The target was a calcium/calmodulin-dependent protein kinase II association-domain domain-containing protein from a Rhodospirillaceae bacterium.

Target sequence: MKAVEFAANWVGVVNKKSVTQILGLYSESATLLPTFSAVPAKGHNQIETYFRKLLSRDAVAVELDDGSVSVDDISANIRATYGTYTFLYSEQGVQKSFPARFTFVLDTDKLAPIIHHHSSLIPPSP

Starting nanobody, numbered sequentially rather than by an antibody scheme: QVQLVESGGGLVQAEGSLRLSCLVSGDVDDYNSLGWYRQAPGKQREFVARIFWTDVTFYADSVRGRFTISKDNSKKTLYLQMGSLQPEDTAVYYCRLRYLRAYWGQGTQVTVSS

Predicted complex (target, then binder):
């Protein structure tokens, strides 16, 4: 899979709501700075805990912003893939959306290529 | 390749109903979302409704409670059931499939008369 396609793949895997398949994208020692927690998640146990909580919401999904993805070639096997996506969920029947910026650091030599993932809400306009 | 063809548009009186269809052809074994968007004259294309692989749905505030998005996997068809139509719903309606990239239909006109 090309690095430029990885974010769309990640979004599709998250939207299928299988925590096992999501963890299959993260290396065992990966670090996640997640959108909806102030605390980094390090390794599969903490990343699993975060996603189980995220996916416990009634209706949660992620949509990748068309045309937002860029890729930097850091080394022969390391890519930085970044862009924007929007988290969508409902709360007591009220739909909410949360635009976010992401960076994936990918080791393309690994079956589970995410070694670092940063995701943060887009700040309000200055 | 993936192709999308909308149908079911037309002229309808205010408070009326209409059902749009979007036939998806090509190899579509996997996708992130299917959706409906609309564009009124002189306006930007806007989101209407979206359905995810898991049947989770989301709607624009302006149509919530009046429109229902659904899909039929056996017919490879996306639907939009539109009820309680108002003149401000007049637009060209587009279906969209999001896979690794987005694919768009050519659109179908909906006109709501007062």
């Amino acid at each position: 899979m090309k690095a430029v396609e990885f974010a769309a793949n990640w979004v599709g895997v998250v939207n299928k709501k299988s925590v096992t398949q999501i963890l299959g994208l993260y290396s065992e020692s990966a670090t996640l700075l997640p959108t909806f927690s102030a605390v980094p998640a390090k390794g599969h146990n903490q990343i699993e805990t975060y996603f189980r909580k995220l996916l416990s919401r009634d209706a949660v999904a992620v949509e990748l912003d068309d045309g937002s993805v860029s890729v930097d070639d850091i080394s022969a096997n390391i890519r930085a893939t970044y862009g924007t996506y929007t988290f969508l969920y409902s709360e007591q029947g009220v739909q909410k959306s949360f635009p976010a910026r992401f960076t994936f650091v990918l080791d393309t030599d690994k079956l589970a290529p995410i070694i670092h993932h940063h995701s943060s809400l887009i700040p309000p306009s200055p | 390749q993936v192709q999308l063809v909308e149908s079911g548009g037309g002229l309808v009186q205010a408070e009326g109903s209409l059902r749009l269809s979007c036939l998806v052809s090509g190899d579509v074994d996997d996708y992130n979302s299917l959706g409906w968007y609309r564009q009124a004259p002189g306006k930007q294309r806007e989101f209407v409704a979206r359905i995810f692989w898991t049947d989770v749905t989301f709607y624009a505030d302006s149509v919530r409670g009046r429109f229902t998005i659904s899909k039929d996997n056996s017919k490879k068809t996306l639907y939009l059931q539109m009820g309680s139509l108002q003149p401000e719903d007049t637009a060209v309606y587009y279906c969209r499939l999001r896979y690794l990239r987005a694919y768009w239909g050519q659109g179908t006109q909906v006109t709501v008369s007062s």

All structures and changes in binding described here were predicted by computer, and none was measured.

## Round 1: F52L

With F52L, the predicted affinity of the binder for the target fell sharply. Phe52, in the binder's CDR2, had rested against the target's Asn15, Ala61 and Leu88, spanning a helix and the neighboring strands. With leucine there, no reliable bound arrangement emerged. Leucine is hydrophobic but smaller and lacks a flat face, so the site probably depended on a ring. The starting design was retained.

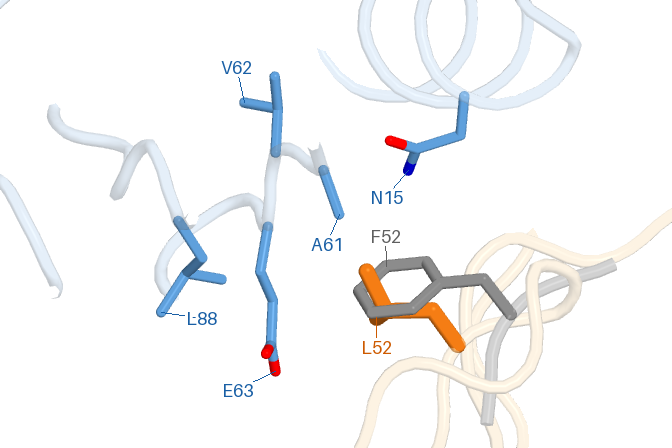
F52L is shown near target residues Asn15, Ala61 and Leu88, with the old side chain gray, the new one orange and the target's residues blue. Here and below, any dashes link polar atoms that lie close in one sampled model; the text follows the consensus of the predictions, so the two can differ.

## Round 2: L100F

The L100F variant was predicted to bind less tightly than the best design so far. Leu100, in CDR3, had lain against Ala8 on a target helix. Phenylalanine kept that contact and also reached the target's Glu5, so added contact did not mean a better fit. The rigid ring may have suited this surface less well than leucine, which was kept.

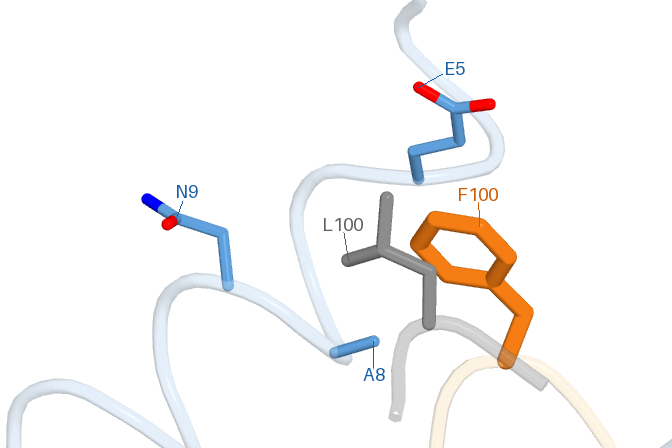
L100F is shown beside target residues Glu5, Ala8 and Asn9.

## Round 3: V56I

For the V56I variant, predicted binding improved. Val56 in CDR2 had touched Ala59 in a target loop, and isoleucine met the same partner. Isoleucine preserves the branched shape of valine while adding a carbon, which plausibly covered the small nonpolar side chain more fully. V56I was carried forward.

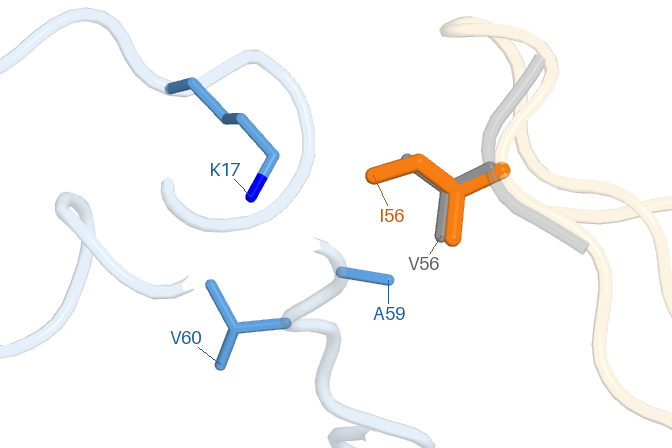
V56I is shown with target residues Lys17, Ala59 and Val60.

## Round 4: Y59R

For the Y59R variant, the computed strength of binding was essentially unchanged. The backbone of Tyr59, in CDR2, had formed a hydrogen bond with the target's Gln95, whereas arginine only grazed that residue. Neither the bond nor the tyrosine ring therefore seemed essential. The substitution was not adopted.

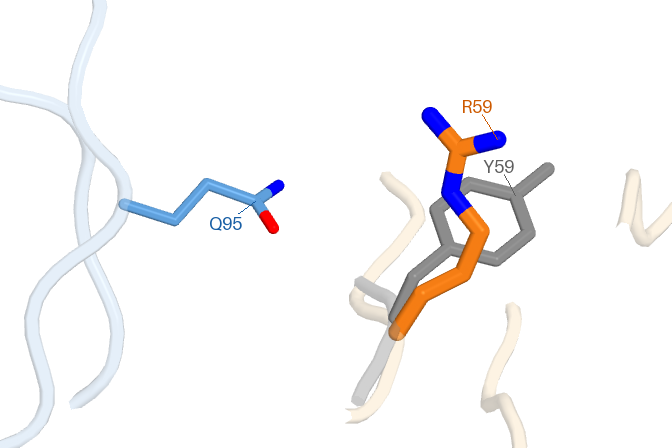
Y59R is shown next to the target's Gln95.

## Round 5: N32R and F52V

With N32R and F52V, the binder was predicted to perform far below the best design so far. Asn32 in CDR1 had sat against the target's Gly12 and hydrogen-bonded to Asn15, beside the patch covered by the binder's Phe52. The variant could not be placed on the target with confidence. Loss of the ring might have sufficed, as in round 1, although a long arginine could also have crowded the helix. Both substitutions were discarded.

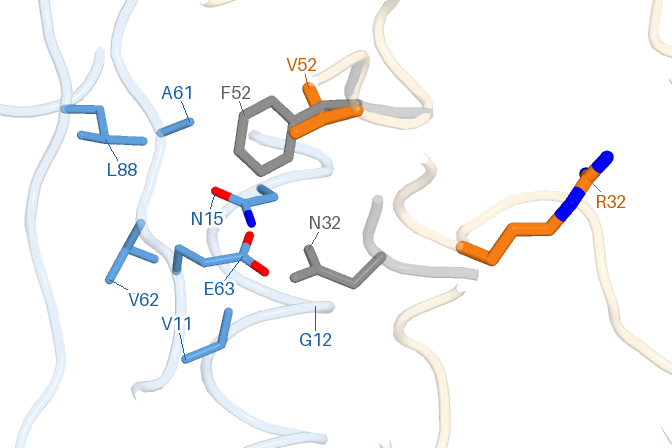
N32R and F52V are overlaid on the earlier design's pose, near target residues Gly12, Asn15, Ala61 and Leu88.

## Round 6: D30T and Y99I

The model suggested that D30T with Y99I hindered recognition of the target. Asp30 in CDR1 had formed a salt bridge with the target's Lys16, which neutral threonine scarcely reached, and the binder's Trp53 also lost contact with that lysine. In CDR3, Ile99 gave up tyrosine's marginal contact with the target's Ala8. The weakened hold on Lys16 was the likelier cause, though the substitutions were not separated. Neither was kept.

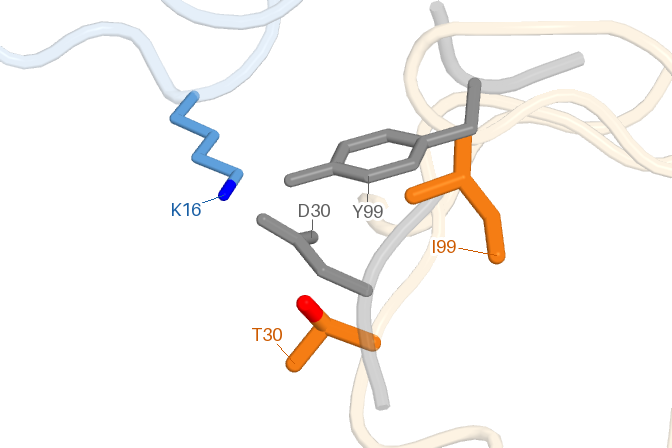
D30T and Y99I are shown with the target's Lys16.

## Round 7: S33K and R50H

With S33K and R50H, predicted affinity dropped steeply. Both positions had engaged Glu63 on a target strand: Ser33 in CDR1 by a hydrogen bond, and Arg50 in CDR2 by packing and a salt bridge. No dependable complex was found for the variant. Histidine is shorter than arginine and mostly uncharged, and the new lysine apparently could not compensate or was itself too bulky. The pair was rejected.

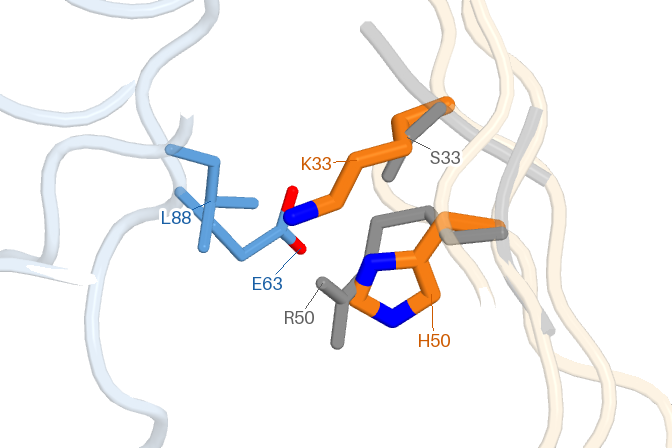
S33K and R50H are superimposed on the earlier design's pose, beside target residues Glu63 and Leu88.

## Round 8: N32D and F52Y

The variant carrying N32D and F52Y was predicted to bind more tightly than the best design so far. Tyr52 kept a ring against the target's Asn15 and Ala61 and, while losing Leu88, added a hydrogen bond to Glu63. Asp32 preserved the contact with Gly12 and the hydrogen bond to Asn15, and packed against Asn15 as well, though its charge lay near that of Glu63.

Other binder residues adjusted. Ser33 lost its bond to Glu63, Phe58 shifted from the target's Tyr89 to Ala61, and Thr57 and the framework residue Arg64 replaced Tyr59 in bonding to Gln95. The tyrosine hydroxyl offered a plausible explanation for the gain, but credit belonged to the pair, and both were carried forward.

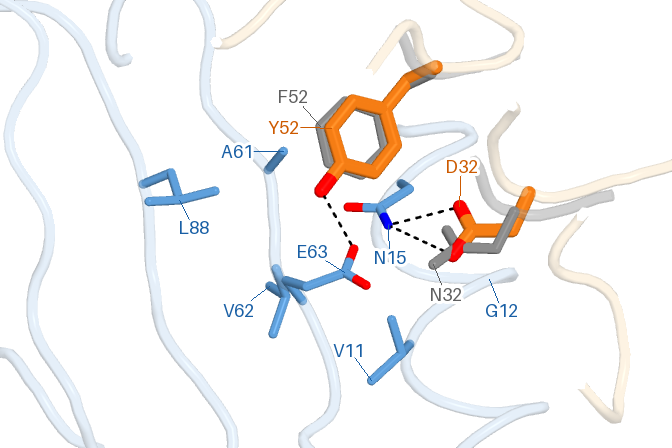
N32D and F52Y are shown among target residues Gly12, Asn15, Ala61 and Glu63.

## Round 9: R98G

For the R98G variant, predicted binding deteriorated severely. Arg98 in CDR3 had formed a salt bridge with the target's Asp66, and with glycine the model found no convincing way to dock the binder. Glycine removes both charge and bulk and makes the backbone more flexible, any of which could have contributed. Arg98 was retained.

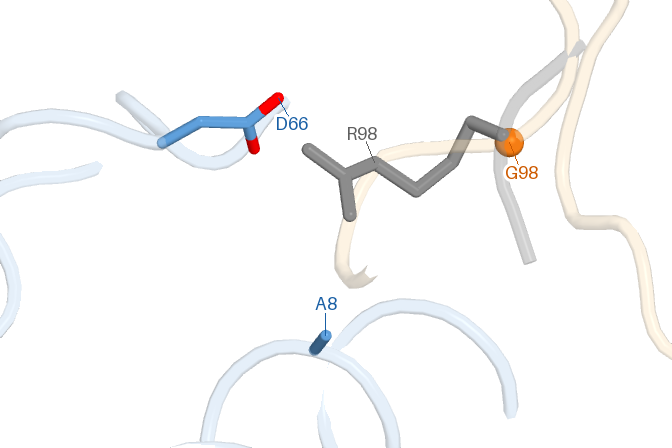
R98G is laid onto the earlier design's pose, with target residues Ala8 and Asp66.

## Round 10: Y52P

For the Y52P variant, the modelled strength of binding shrank drastically. Tyr52 had covered the target's Asn15 and Ala61 and bonded to Glu63, but proline left the binder without a well-defined position. Proline supplies neither an aromatic face nor a hydroxyl, and it may also have distorted CDR2. Tyrosine stayed.

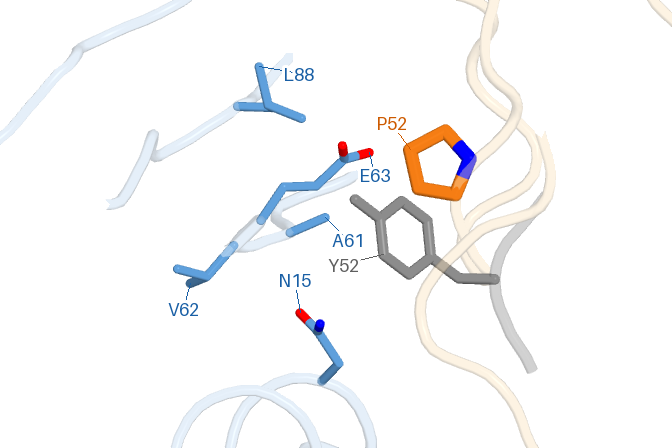
Y52P is shown near target residues Asn15, Ala61 and Glu63.

## Round 11: Y52F and Y99N

With Y52F and Y99N, the binder was predicted to underperform the best design so far. Phe52 packed against the target's Asn15, Ala61, Val62 and Leu88 but could not hydrogen-bond to Glu63. Asn99, like the tyrosine before it, only brushed Ala8. Elsewhere, the binder's Asp30 and Trp53 released Lys16 and Phe58 left Ala61, while Arg101 gained a salt bridge to the target's Glu5 but approached the like-charged Lys2. The result was consistent with a useful hydroxyl at position 52, without isolating it. Neither substitution was kept.

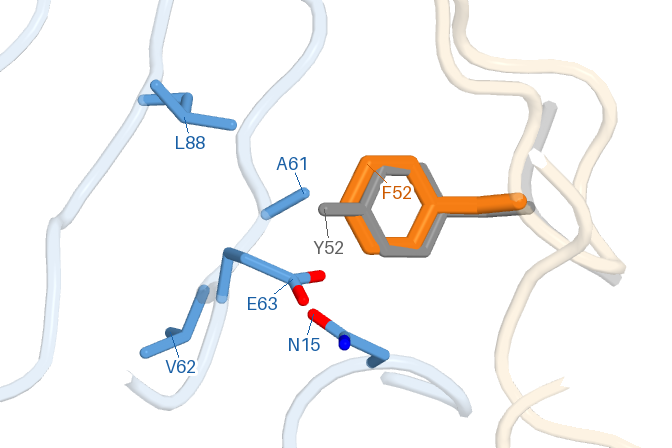
Y52F is shown with target residues Asn15, Ala61, Val62, Glu63 and Leu88.

## Round 12: R50V and T57N

The model suggested that R50V with T57N greatly hindered recognition. Valine hardly reached the target's Glu63, with which Arg50 had packed and paired its charge. Asn57 in CDR2 lost threonine's backbone bond to the target's Gln95, although the binder's Tyr59 regained one. The binder's Arg96 also lost a salt bridge to Asp66. As in round 7, removal of Arg50 was a likely cause, but again it was not the only change. The pair was discarded.

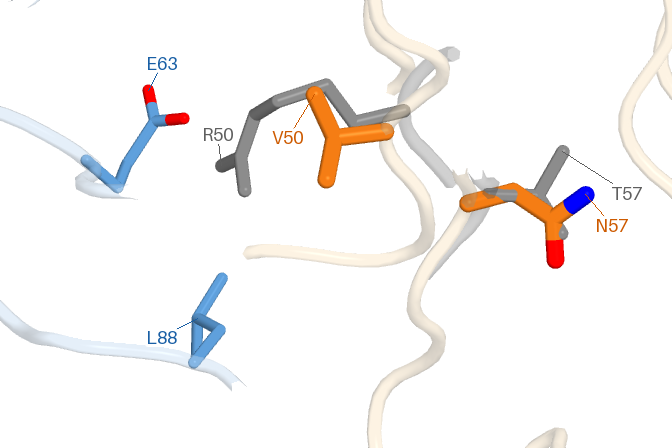
R50V and T57N are shown with target residues Glu63 and Leu88.

## Round 13: Y59N

With Y59N, predicted affinity stayed about where it was. By this stage the binder's Tyr59 made only glancing contact with the target's Gln95, and the smaller asparagine did the same. Together with round 4, this suggested that tyrosine contributed little here. The best design so far was unchanged.

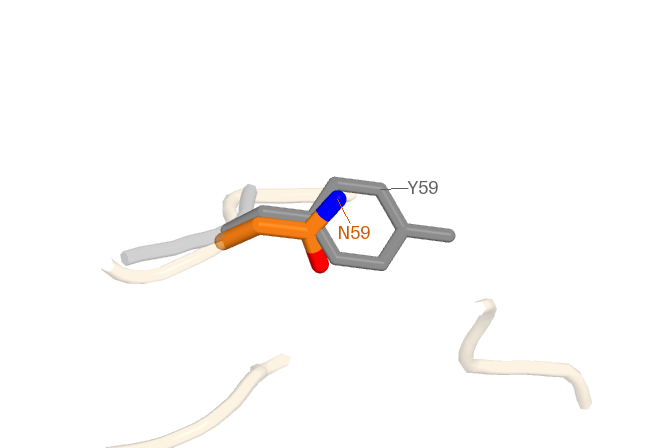
Y59N is shown with no target residue close enough to be drawn.

## Round 14: T57A

The T57A variant was predicted to bind about as tightly as the best design so far. The backbone bond from the binder's Thr57 to the target's Gln95 faded to a slight contact, and the salt bridge between the binder's Arg98 and Asp66 also disappeared. The contacts did not explain why this cost so little, but they hinted that R98G had removed more than a charge pair. Thr57 was retained.

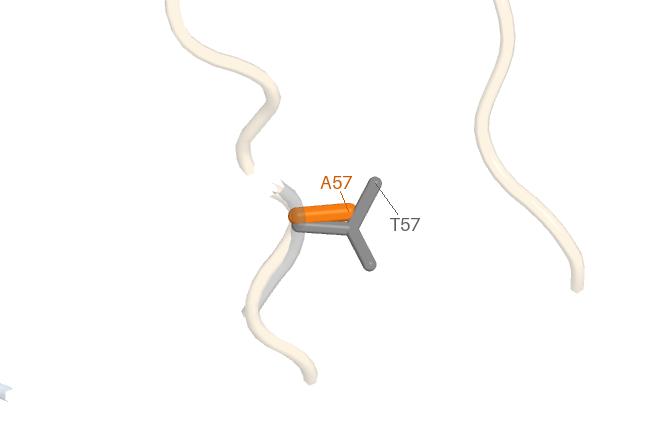
T57A is shown without target residues, none being near enough to draw.

## Round 15: Y52F and W53D

For the variant with Y52F and W53D, predicted binding deteriorated markedly. Phe52 touched the target's Ala61 and Leu88 but lost Asn15 and Glu63. Trp53 in CDR2 had lain against the target's Lys16, whereas aspartate made no lasting contact despite its complementary charge. The binder's Asp32 also left Gly12, and Phe58 left Ala61. The loss exceeded that of round 11, which shared Y52F, suggesting that tryptophan's broad surface mattered. Both substitutions were dropped.

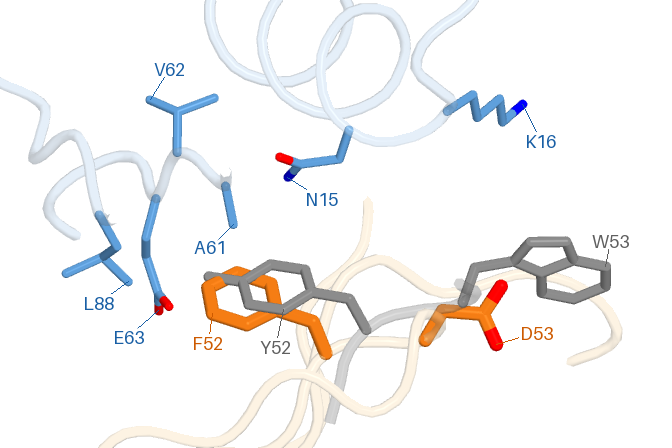
Y52F and W53D are shown near target residues Asn15, Lys16, Ala61 and Leu88.

## Round 16: D30Y and L100I

For the variant with D30Y and L100I, the computed strength of binding shrank greatly. Tyr30 packed against the target's Lys16 but could not replace the salt bridge. Ile100 kept leucine's contact with the target's Asn9 and added Glu5, while the binder's Asp32 and Trp53 lost Gly12 and Lys16, respectively. These changes echoed rounds 2 and 6, so either substitution could have contributed. Neither was adopted.

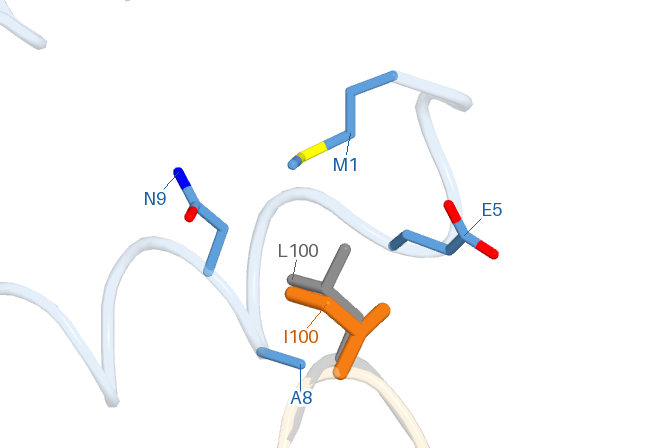
L100I is shown beside target residues Glu5, Ala8 and Asn9.

## Round 17: D30E and Y52L

With D30E and Y52L, the binder was predicted to fall far short of the best design so far. Asp30 had paired with the target's Lys16, and Tyr52 had engaged Asn15, Ala61 and Glu63, but the variant yielded no trustworthy complex. Glutamate preserved the charge, whereas leucine at position 52 had already been disruptive alone. The missing ring was thus the likelier cause, and little could be learned about Glu30. Both were rejected.

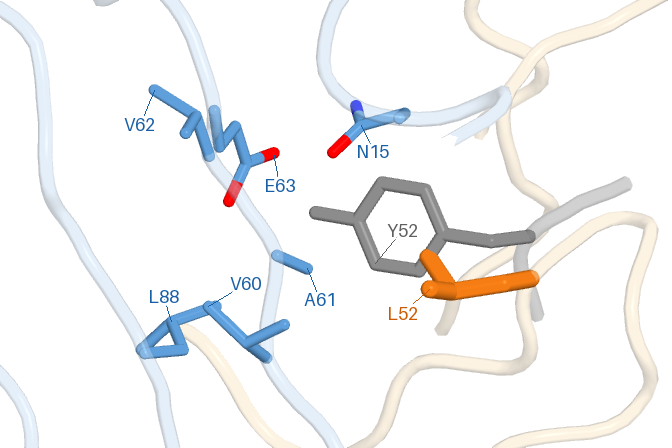
Y52L is shown among target residues Asn15, Ala61, Glu63 and Leu88.

## Round 18: Y59W and Y99L

The model suggested that Y59W with Y99L enhanced recognition of the target. Where Tyr59 had only skimmed the target's Gln95, Trp59 packed against it and formed a backbone hydrogen bond, replacing bonds from the binder's Thr57 and Arg64. Leu99 gave up tyrosine's faint contact with Ala8 and had no steady partner. The binder's Thr54, Phe58 and Leu100 gained contacts with Lys16, Tyr89 and Ala8, respectively, and Asp32 no longer lay close to the like-charged Glu63.

The large indole may have provided a surface for Gln95 that tyrosine, arginine and asparagine had not, although Leu99 could have helped indirectly. Both substitutions were carried forward.

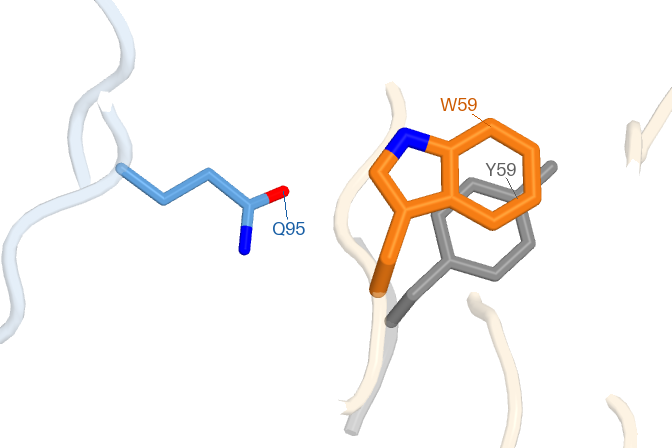
Y59W is shown next to the target's Gln95.

## Round 19: D30R and I56K

With D30R and I56K, predicted affinity fell sharply. Asp30 had paired with the target's Lys16 and Ile56 had covered Ala59, but the variant had no reliably modelled binding position. Arginine probably turned attraction to Lys16 into repulsion, while lysine put a charge at a nonpolar contact. Their effects could not be separated, and neither was kept.

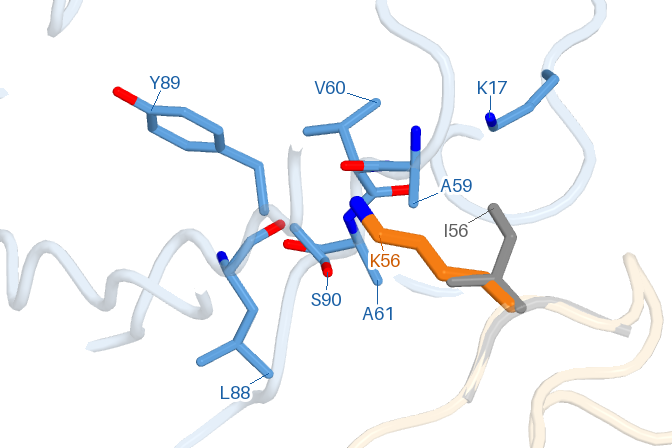
I56K is overlaid on the earlier design's pose, near target residues Lys17, Ala59 and Val60.

## The final design

The best design overall came from round 18 and carried N32D, F52Y, V56I, Y59W and Y99L. It had a confidently modelled interface and was predicted to bind far better than the starting nanobody.

Final sequence: QVQLVESGGGLVQAEGSLRLSCLVSGDVDDYDSLGWYRQAPGKQREFVARIYWTDITFWADSVRGRFTISKDNSKKTLYLQMGSLQPEDTAVYYCRLRLLRAYWGQGTQVTVSS

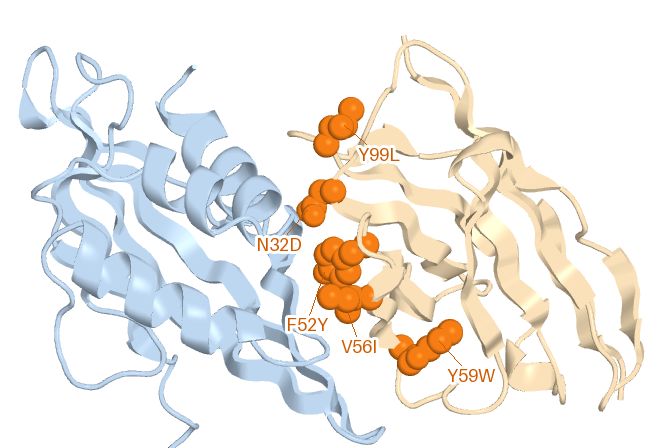
The whole final complex is shown with the target pale blue, the binder pale orange and the side chains that differ from the start as orange spheres.

## What the target asked of a binder

The predictions favored an aromatic ring at binder position 52, over the target's Asn15 and Ala61. Tyrosine, which also bonded to Glu63, appeared in the best designs alongside Asp32 against Gly12 and Asn15. Around this center they favored complementary charges: Arg50 and Arg96 facing the target's Glu63, Arg98 facing Asp66, and Asp30 facing Lys16, with Trp53 packed against that lysine. Of these, only Arg98 was changed alone, and Arg96 was never varied.

Toward the edges, the predictions favored fitted nonpolar side chains: Ile56 on the target's Ala59, Leu100 on Ala8 and Asn9, and Trp59 on Gln95, the last introduced together with Leu99. Phe58, also never varied, covered the target's Ala61, Leu88, Tyr89 and Gln95. Positions 57 and 59 tolerated some substitutions with little predicted effect.

The changes to avoid, by these predictions, were nonaromatic residues at position 52, glycine at 98 and phenylalanine at 100. Variants that replaced Arg50 or Trp53, or removed the negative charge at position 30, also fared poorly, though always in combination with a second substitution.